User: Which surface does this nanobody cover on its target, a Pleckstrin Homology (PH) domain-containing protein from Bacillaceae?

Target: MDWIAIQPYIKVHRKVDGTEQIRLEDKRYLYMYPNKIVSKYHEFSIQDVLDITYKPYGENVGLLYLHTNGGTYSFTVENSPHAFIDAFKARK

Starting nanobody: DVQLVESGGGLVQAGGSLRLSCAASGFTSGIYVDYWGRQAPGKGREWVSGIVWDTGDTAYASSVKGRFTISRDNAKNTLYLQMNNLKPEDTALYYCAKSPGAVVATLAGNEYDYWGQGTQVTVSS

Backbone model:
């Protein structure tokens, strides 16, 4: 199945190395297909995704929210996600 | 300096084939979405095909699906577009791009994308 849209997000981890905490960033992707949105750990049927919203807290940095029947999931994004959100809205 | 250089364009009769190449250099490590776009004379840019670096997942515009194949050679840092069964409506300037951000299969180009200058493909009837 061809993807329709892709949105990068980051997952931040903290690792203790001796006396210091080190901030590690993993780059991951949300994939939008005709019938689902897929992350590394979750798969959401499009029917179960009620809305996708974005709350900025810096220049092109913020939180993308997937509002689903099973709860709200947040993803830290470092690029504006409105192309991804618009693709979702075009599917509804 | 980051650079994308397309090659492999030319004049071909309808029904023919061409393979486009896009050589990338100067890019830092990272995960990108590589894609081809095209622009016909007097028309806007059209997204053609894309491939995700880390998964190899591909996507195609409906107008080219089944005729065009996107691929990559990671060792050569080169993106390819194999174009078969070419039609006059495929005539366009073809360009490659790398996106570090969001990519939508129906949109050709974002302000964050790196772009090549393009290679001309002309398909005669």
């Amino acid at each position: 199945m061809d993807w329709i849209a892709i949105q990068p997000y980051i997952k931040v981890h903290r690792k203790v190395d001796g006396t210091e905490q080190i901030r590690l960033e993993d780059k991951r992707y949300l994939y939008m297909y005709p019938n689902k949105i897929v992350s590394k750990y979750h798969e959401f049927s499009i029917q179960d995704v009620l809305d996708i919203t974005y709350k900025p807290y810096g220049e092109n940095v913020g939180l993308l929210y997937l509002h689903t029947n099973g709860g709200t999931y947040s993803f830290t994004v470092e690029n504006s996600p409105h192309a991804f959100i618009d693709a979702f809205k075009a599917r509804k | 300096d980051v650079q994308l250089v397309e090659s492999g364009g030319g004049l071909v009769q309808a029904g023919g084939s061409l393979r486009l190449s896009c050589a990338a250099s100067g890019f830092t490590s990272g995960i990108y979405v590589d894609y081809w776009g095209r622009q016909a004379p007097g028309k806007g840019r059209e997204w053609v095909s894309g491939i995700v670096w880390d998964t190899g997942d591909t996507a195609y515009a409906s107008s080219v699906k089944g005729r065009f194949t996107i691929s990559r050679d990671n060792a050569k840092n080169t993106l390819y577009l194999q174009m078969n069964n070419l039609k006059p409506e495929d005539t366009a300037l073809y360009y490659c791009a790398k996106s570090p951000g969001a990519v939508v299969a129906t949109l050709a180009g974002n302000e964050y994308d790196y772009w090549g200058q393009g290679t001309q493909v002309t398909v005669s009837s």

Expert: It covers target strand residues I4 to P8, K27, Y29 and Y31, loops around W3 and N79, and a helix bearing A83 and F84. All structures and outcomes here are computed, not measured. Numbering runs sequentially along each chain, and residues are the binder's unless marked as the target's.

User: What comes of T to V at position 58 with A to T at position 102?

Expert: The modelled interface improves, making this the reference, the best design so far and the base for further changes. In CDR3, A102 rested against target Q7; T102 hydrogen-bonds to target Q7 and N79 and meets target F84, although V104 leaves target A87. Position 58 stays peripheral, so threonine's hydroxyl and methyl at 102 are the likelier cause, though not isolated.

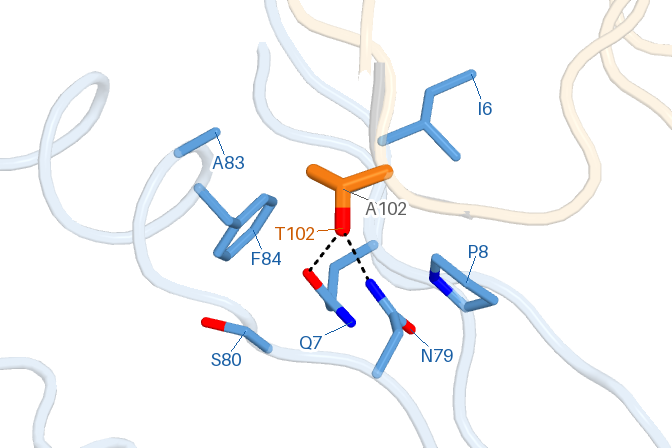
A to T at position 102 near target Q7, N79 and F84, with the old side chain gray, the new orange and target residues blue. Each close-up shows one of several predicted models, with close polar atoms joined by dashes; a bond that most other predictions lack is treated as absent in the text.

User: And D to I at position 57 with P to E at position 100?

Expert: Computed binding drops sharply, and the reference stands. D57 and P100 made backbone hydrogen bonds to target W3 and K27, respectively. The variant cannot be placed reliably, leaving the cause open.

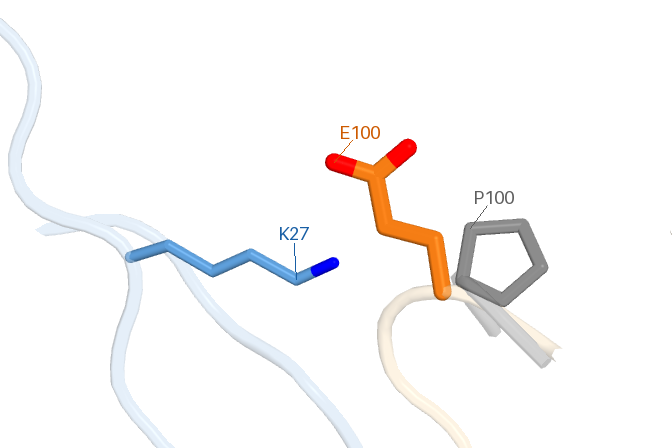
P to E at position 100 beside target K27, overlaid on the earlier pose.

User: What about S to F at position 29, V to T at position 58 and T to S at position 106?

Expert: The modelled interaction gets stronger, and all three carry forward. The contacts do not explain it: positions 29 and 106 have no lasting target partner, and 58 still only grazes target D2 and W3.

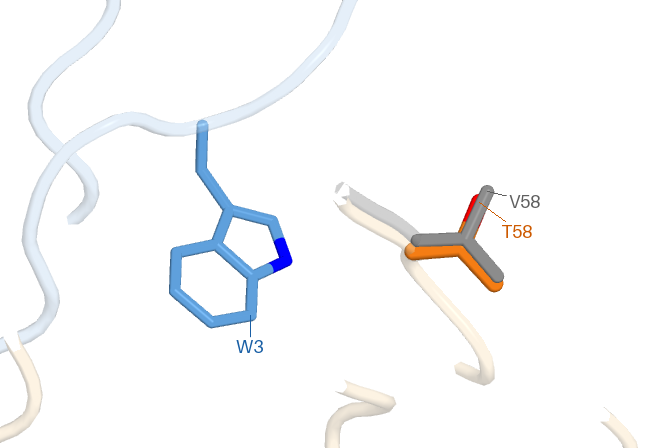
V to T at position 58 beside target W3.

User: How do V to W at position 52 and D to A at position 54 fare?

Expert: They are predicted to impair binding greatly and are dropped. In CDR2, V52 nestled among target W3, I6 and Y31, while D54 brushed target Y29 and Y31. Tryptophan may be too bulky there, but no dependable pose shows this.

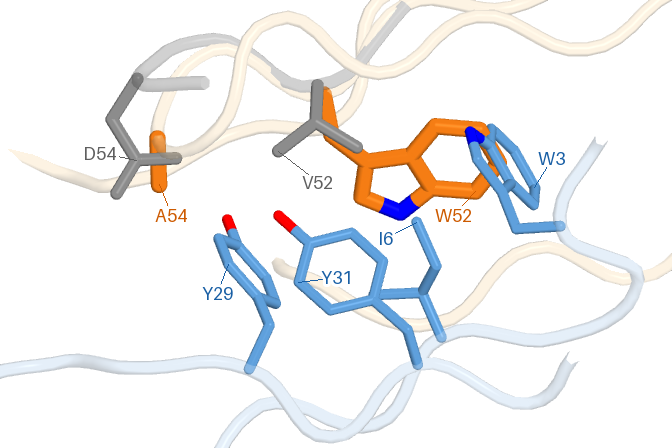
V to W at position 52 and D to A at position 54 near target W3, I6, Y29 and Y31, overlaid on the earlier pose.

User: Take V to G at position 33, D to S at position 54 and A to G at position 59.

Expert: The modelled interface deteriorates badly, so the reference stays. V33 lay against target W3 and I6, A59 against target W3, and D54 at the fringe. The glycines plausibly strip away nonpolar cover, though the variant's placement is uncertain.

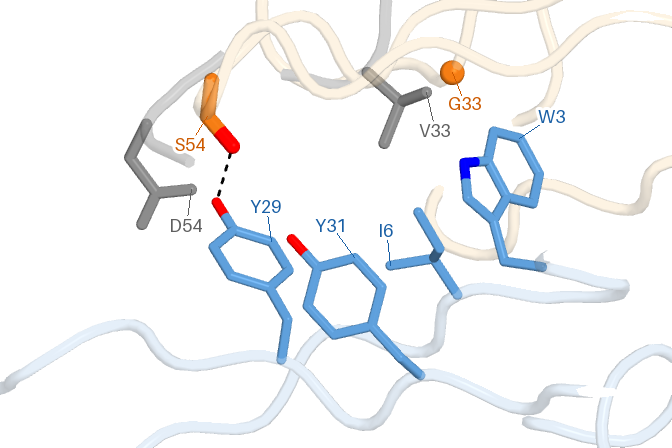
V to G at position 33 and D to S at position 54 near target W3, I6, Y29 and Y31.

User: What does A to G at position 105 do alone?

Expert: Computed binding falls steeply, and alanine is retained. A105 packed against target W3 and I4 and paired backbones with the latter. The variant has no trustworthy pose; losing the methyl probably removes packing and loosens this strand-like pairing.

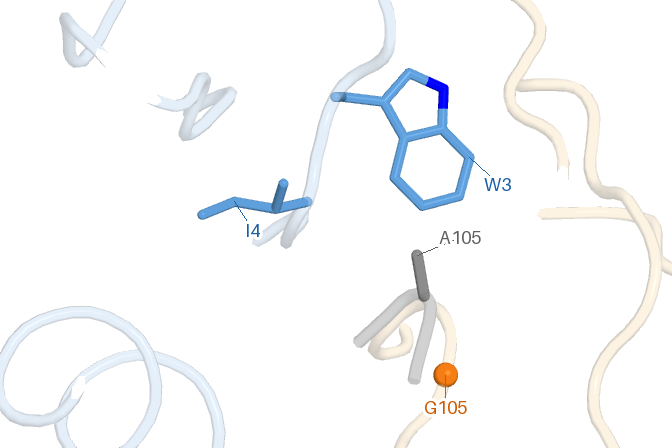
A to G at position 105 by target W3 and I4, overlaid on the earlier pose.

User: And V to A at position 52, A to L at position 59 and T to I at position 102?

Expert: The modelled interaction gets much weaker, so none is kept. V52 and A59 both met target W3, and T102 bonded to target Q7 and N79. Isoleucine lacks a hydroxyl for such bonds, but without a reliable pose, any of the three could be responsible.

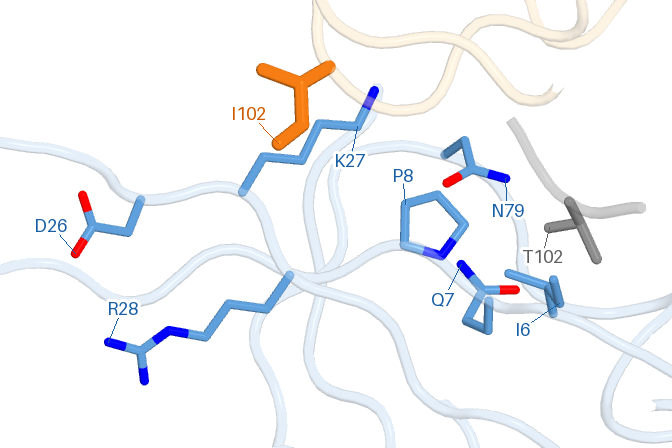
T to I at position 102 near target Q7 and N79, overlaid on the earlier pose.

User: What happens with P to G at position 100?

Expert: Computed binding goes up, giving a new reference. P100's backbone hydrogen bond to target K27 gives way to light contact, and CDR1 rearranges. G30 now bonds to target K27 and Y32 settles on target I6 and P8, while I31 loses its bonds to target K27 and Y29, and V33 leaves target I6. Glycine's flexibility may let the loops seat better.

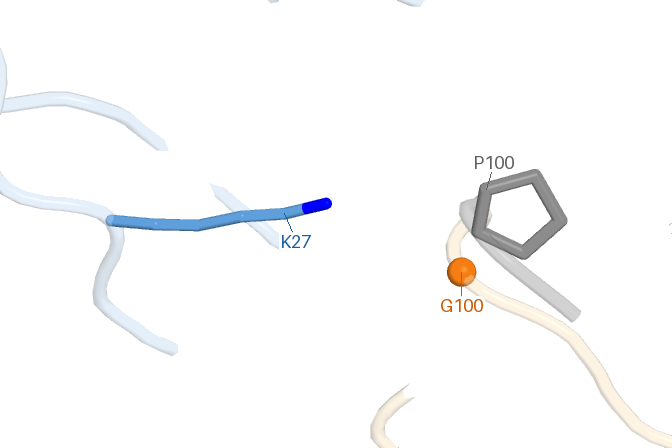
P to G at position 100 beside target K27.

User: How about Y to F at position 32 with T to A at position 102?

Expert: This trial is predicted to impair binding severely and is discarded. F32 keeps the ring's contacts, but A102 loses the bonds to target Q7 and N79 and the helix packing, a plausible cause. G30 also releases target K27, and new bonds from D54 and D57 to target Y29 and Y31 do not compensate.

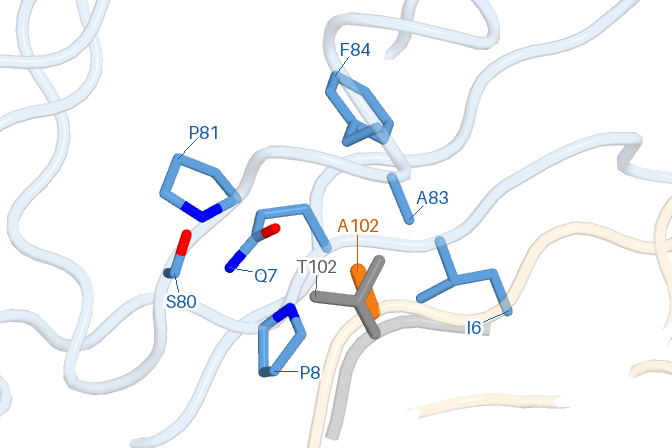
T to A at position 102 near target Q7, A83 and F84.

User: Consider G to I at position 50, V to I at position 52 and T to S at position 58.

Expert: The modelled interface deteriorates, and the reference holds. I50 presses on target W3, position 52 shifts from target W3 to I6, and S58 loses steady contact. Framework residues Y60 and K65 lose their hydrogen bond and salt bridge to target D2, perhaps because added bulk displaces that loop.

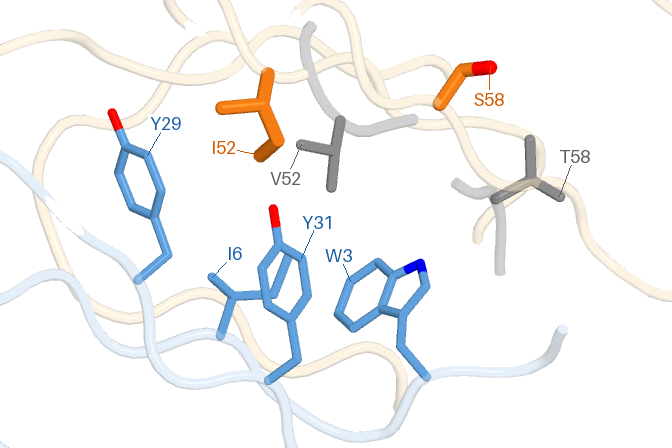
V to I at position 52 and T to S at position 58 near target W3 and I6.

User: What follows from Y to S at position 32 and V to M at position 103?

Expert: Computed binding goes far down, so neither stays. M103 preserves valine's contact with target W3 and backbone pairing with target I6. S32 merely skims target Y29, where tyrosine covered target I6, P8 and Y29, suggesting the missing ring matters.

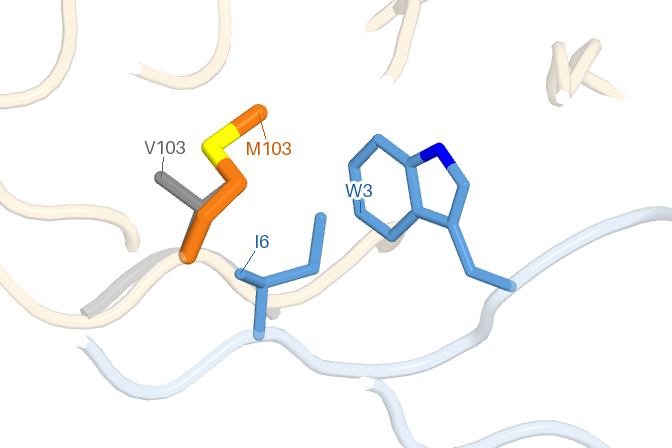
V to M at position 103 beside target W3 and I6.

User: And G to S at position 30, Y to F at position 32 and T to A at position 102?

Expert: The modelled interaction becomes far weaker, leaving the reference in place. S30 loses the backbone bond to target K27, F32 trades target I6 for K27, and A102 again forfeits threonine's hydrogen bonds and helix contacts. Their shares cannot be separated.

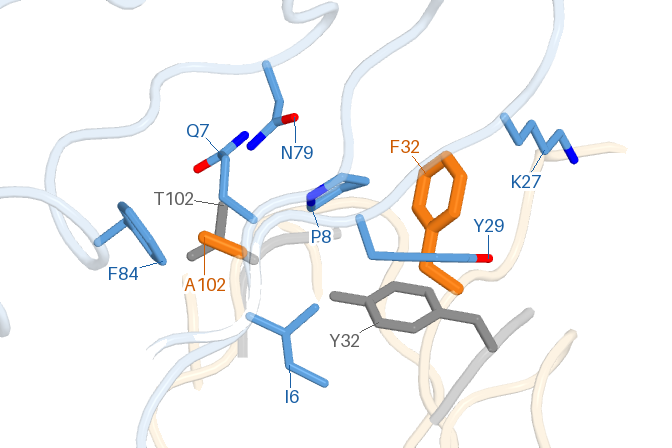
T to A at position 102 and Y to F at position 32 near target Q7, P8, Y29 and N79.

User: What about W to I at position 53?

Expert: It is predicted to improve binding and joins the reference. Neither side chain at this CDR2 position touches the target consistently, so contacts offer no explanation.

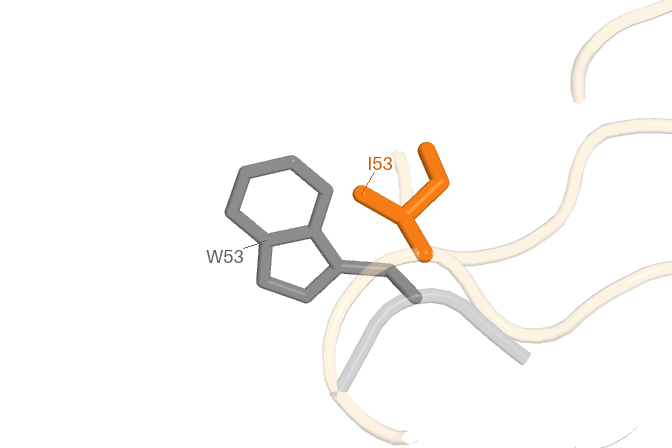
W to I at position 53, with no target residue close enough to draw.

User: And T to M at position 58?

Expert: Computed binding is essentially unchanged, and T58 remains. Both residues graze target D2 and W3, with methionine also brushing target M1, which suggests a tolerant edge position.

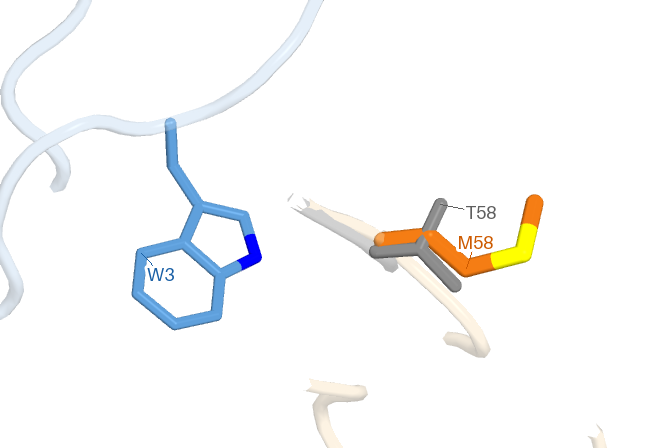
T to M at position 58 beside target W3.

User: How does A to I at position 59 fare?

Expert: The modelled interaction gets weaker, so A59 stays. Isoleucine keeps contact with target W3 but not D2. Hydrogen bonds from D57, Y60 and T102 to target W3, D2 and S80, respectively, disappear, although Y32 gains one to target I6. The branched side chain seems too large for this close approach.

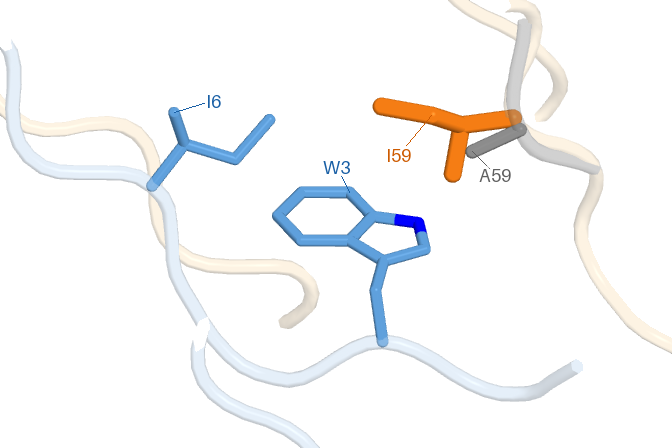
A to I at position 59 near target W3 and I6, with the old binder overlaid on the new pose.

User: What of Y to F at position 32, G to A at position 50 and G to A at position 101?

Expert: The modelled interface deteriorates greatly, and all are dropped. F32 packs as before, but A101 loses light contact with target I6 and P8, and T102 its bond to target N79. A50 meets target W3 while W47 and D57 lose their hold on it. The added methyls may crowd their neighbours.

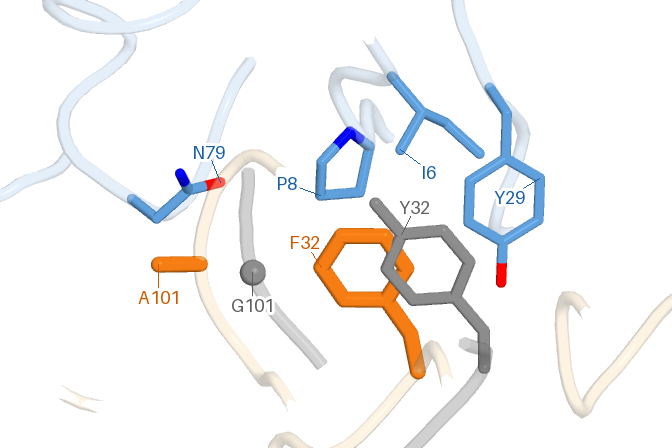
Y to F at position 32 and G to A at position 101 near target I6, P8, Y29 and N79.

User: And G to P at position 100, T to A at position 102 and S to T at position 106?

Expert: Computed binding goes down heavily, and the reference is kept. P100 only brushes target N79, A102 replaces threonine's bonds with glancing contacts, and Y32 leaves target I6. Position 106 still lacks a steady partner, so the other two reversals are likelier causes.

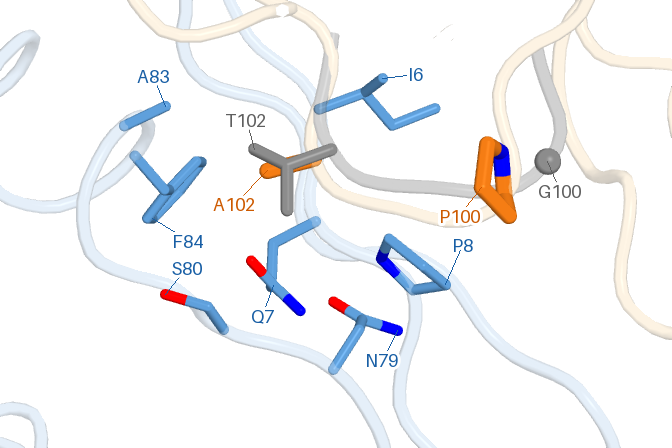
T to A at position 102 and G to P at position 100 near target Q7, N79 and F84.

User: Which design comes out best?

Expert: The current reference, whose predicted binding is far better than the start's, with a confidently modelled interface. It carries S to F at position 29, W to I at position 53, P to G at position 100, A to T at position 102 and T to S at position 106.

Final sequence: DVQLVESGGGLVQAGGSLRLSCAASGFTFGIYVDYWGRQAPGKGREWVSGIVIDTGDTAYASSVKGRFTISRDNAKNTLYLQMNNLKPEDTALYYCAKSGGTVVASLAGNEYDYWGQGTQVTVSS

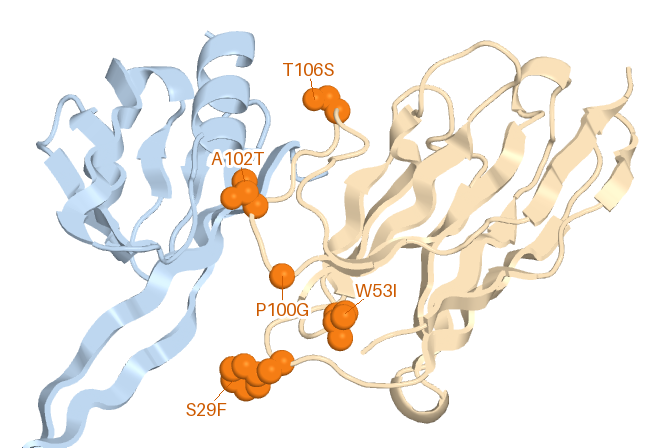
The final complex, with the target pale blue, the binder pale orange and side chains differing from the start as orange spheres.

User: What does this target want from a binder?

Expert: The predictions favor a CDR3 that pairs backbones with target I6 and I4 through V103 and A105, keeps alanine's methyl at 105, and lays V104 on the target helix. They prefer glycine to proline at 100, and isoleucine to tryptophan at 53. Threonine at 102 appears to suit both polar target Q7 and N79 and nonpolar target A83 and F84, while Y32 covers target I6, P8 and Y29, though neither position is changed alone.

Around target D2, W3 and Y31, they favor small A59 and modest V52, with W47 packing, backbone bonds from D57 and Y60, and the K65 salt bridge. They disfavor glycine at 105, isoleucine at 59, and combinations that enlarge 50, 52 or 101 or replace Y32 or T102.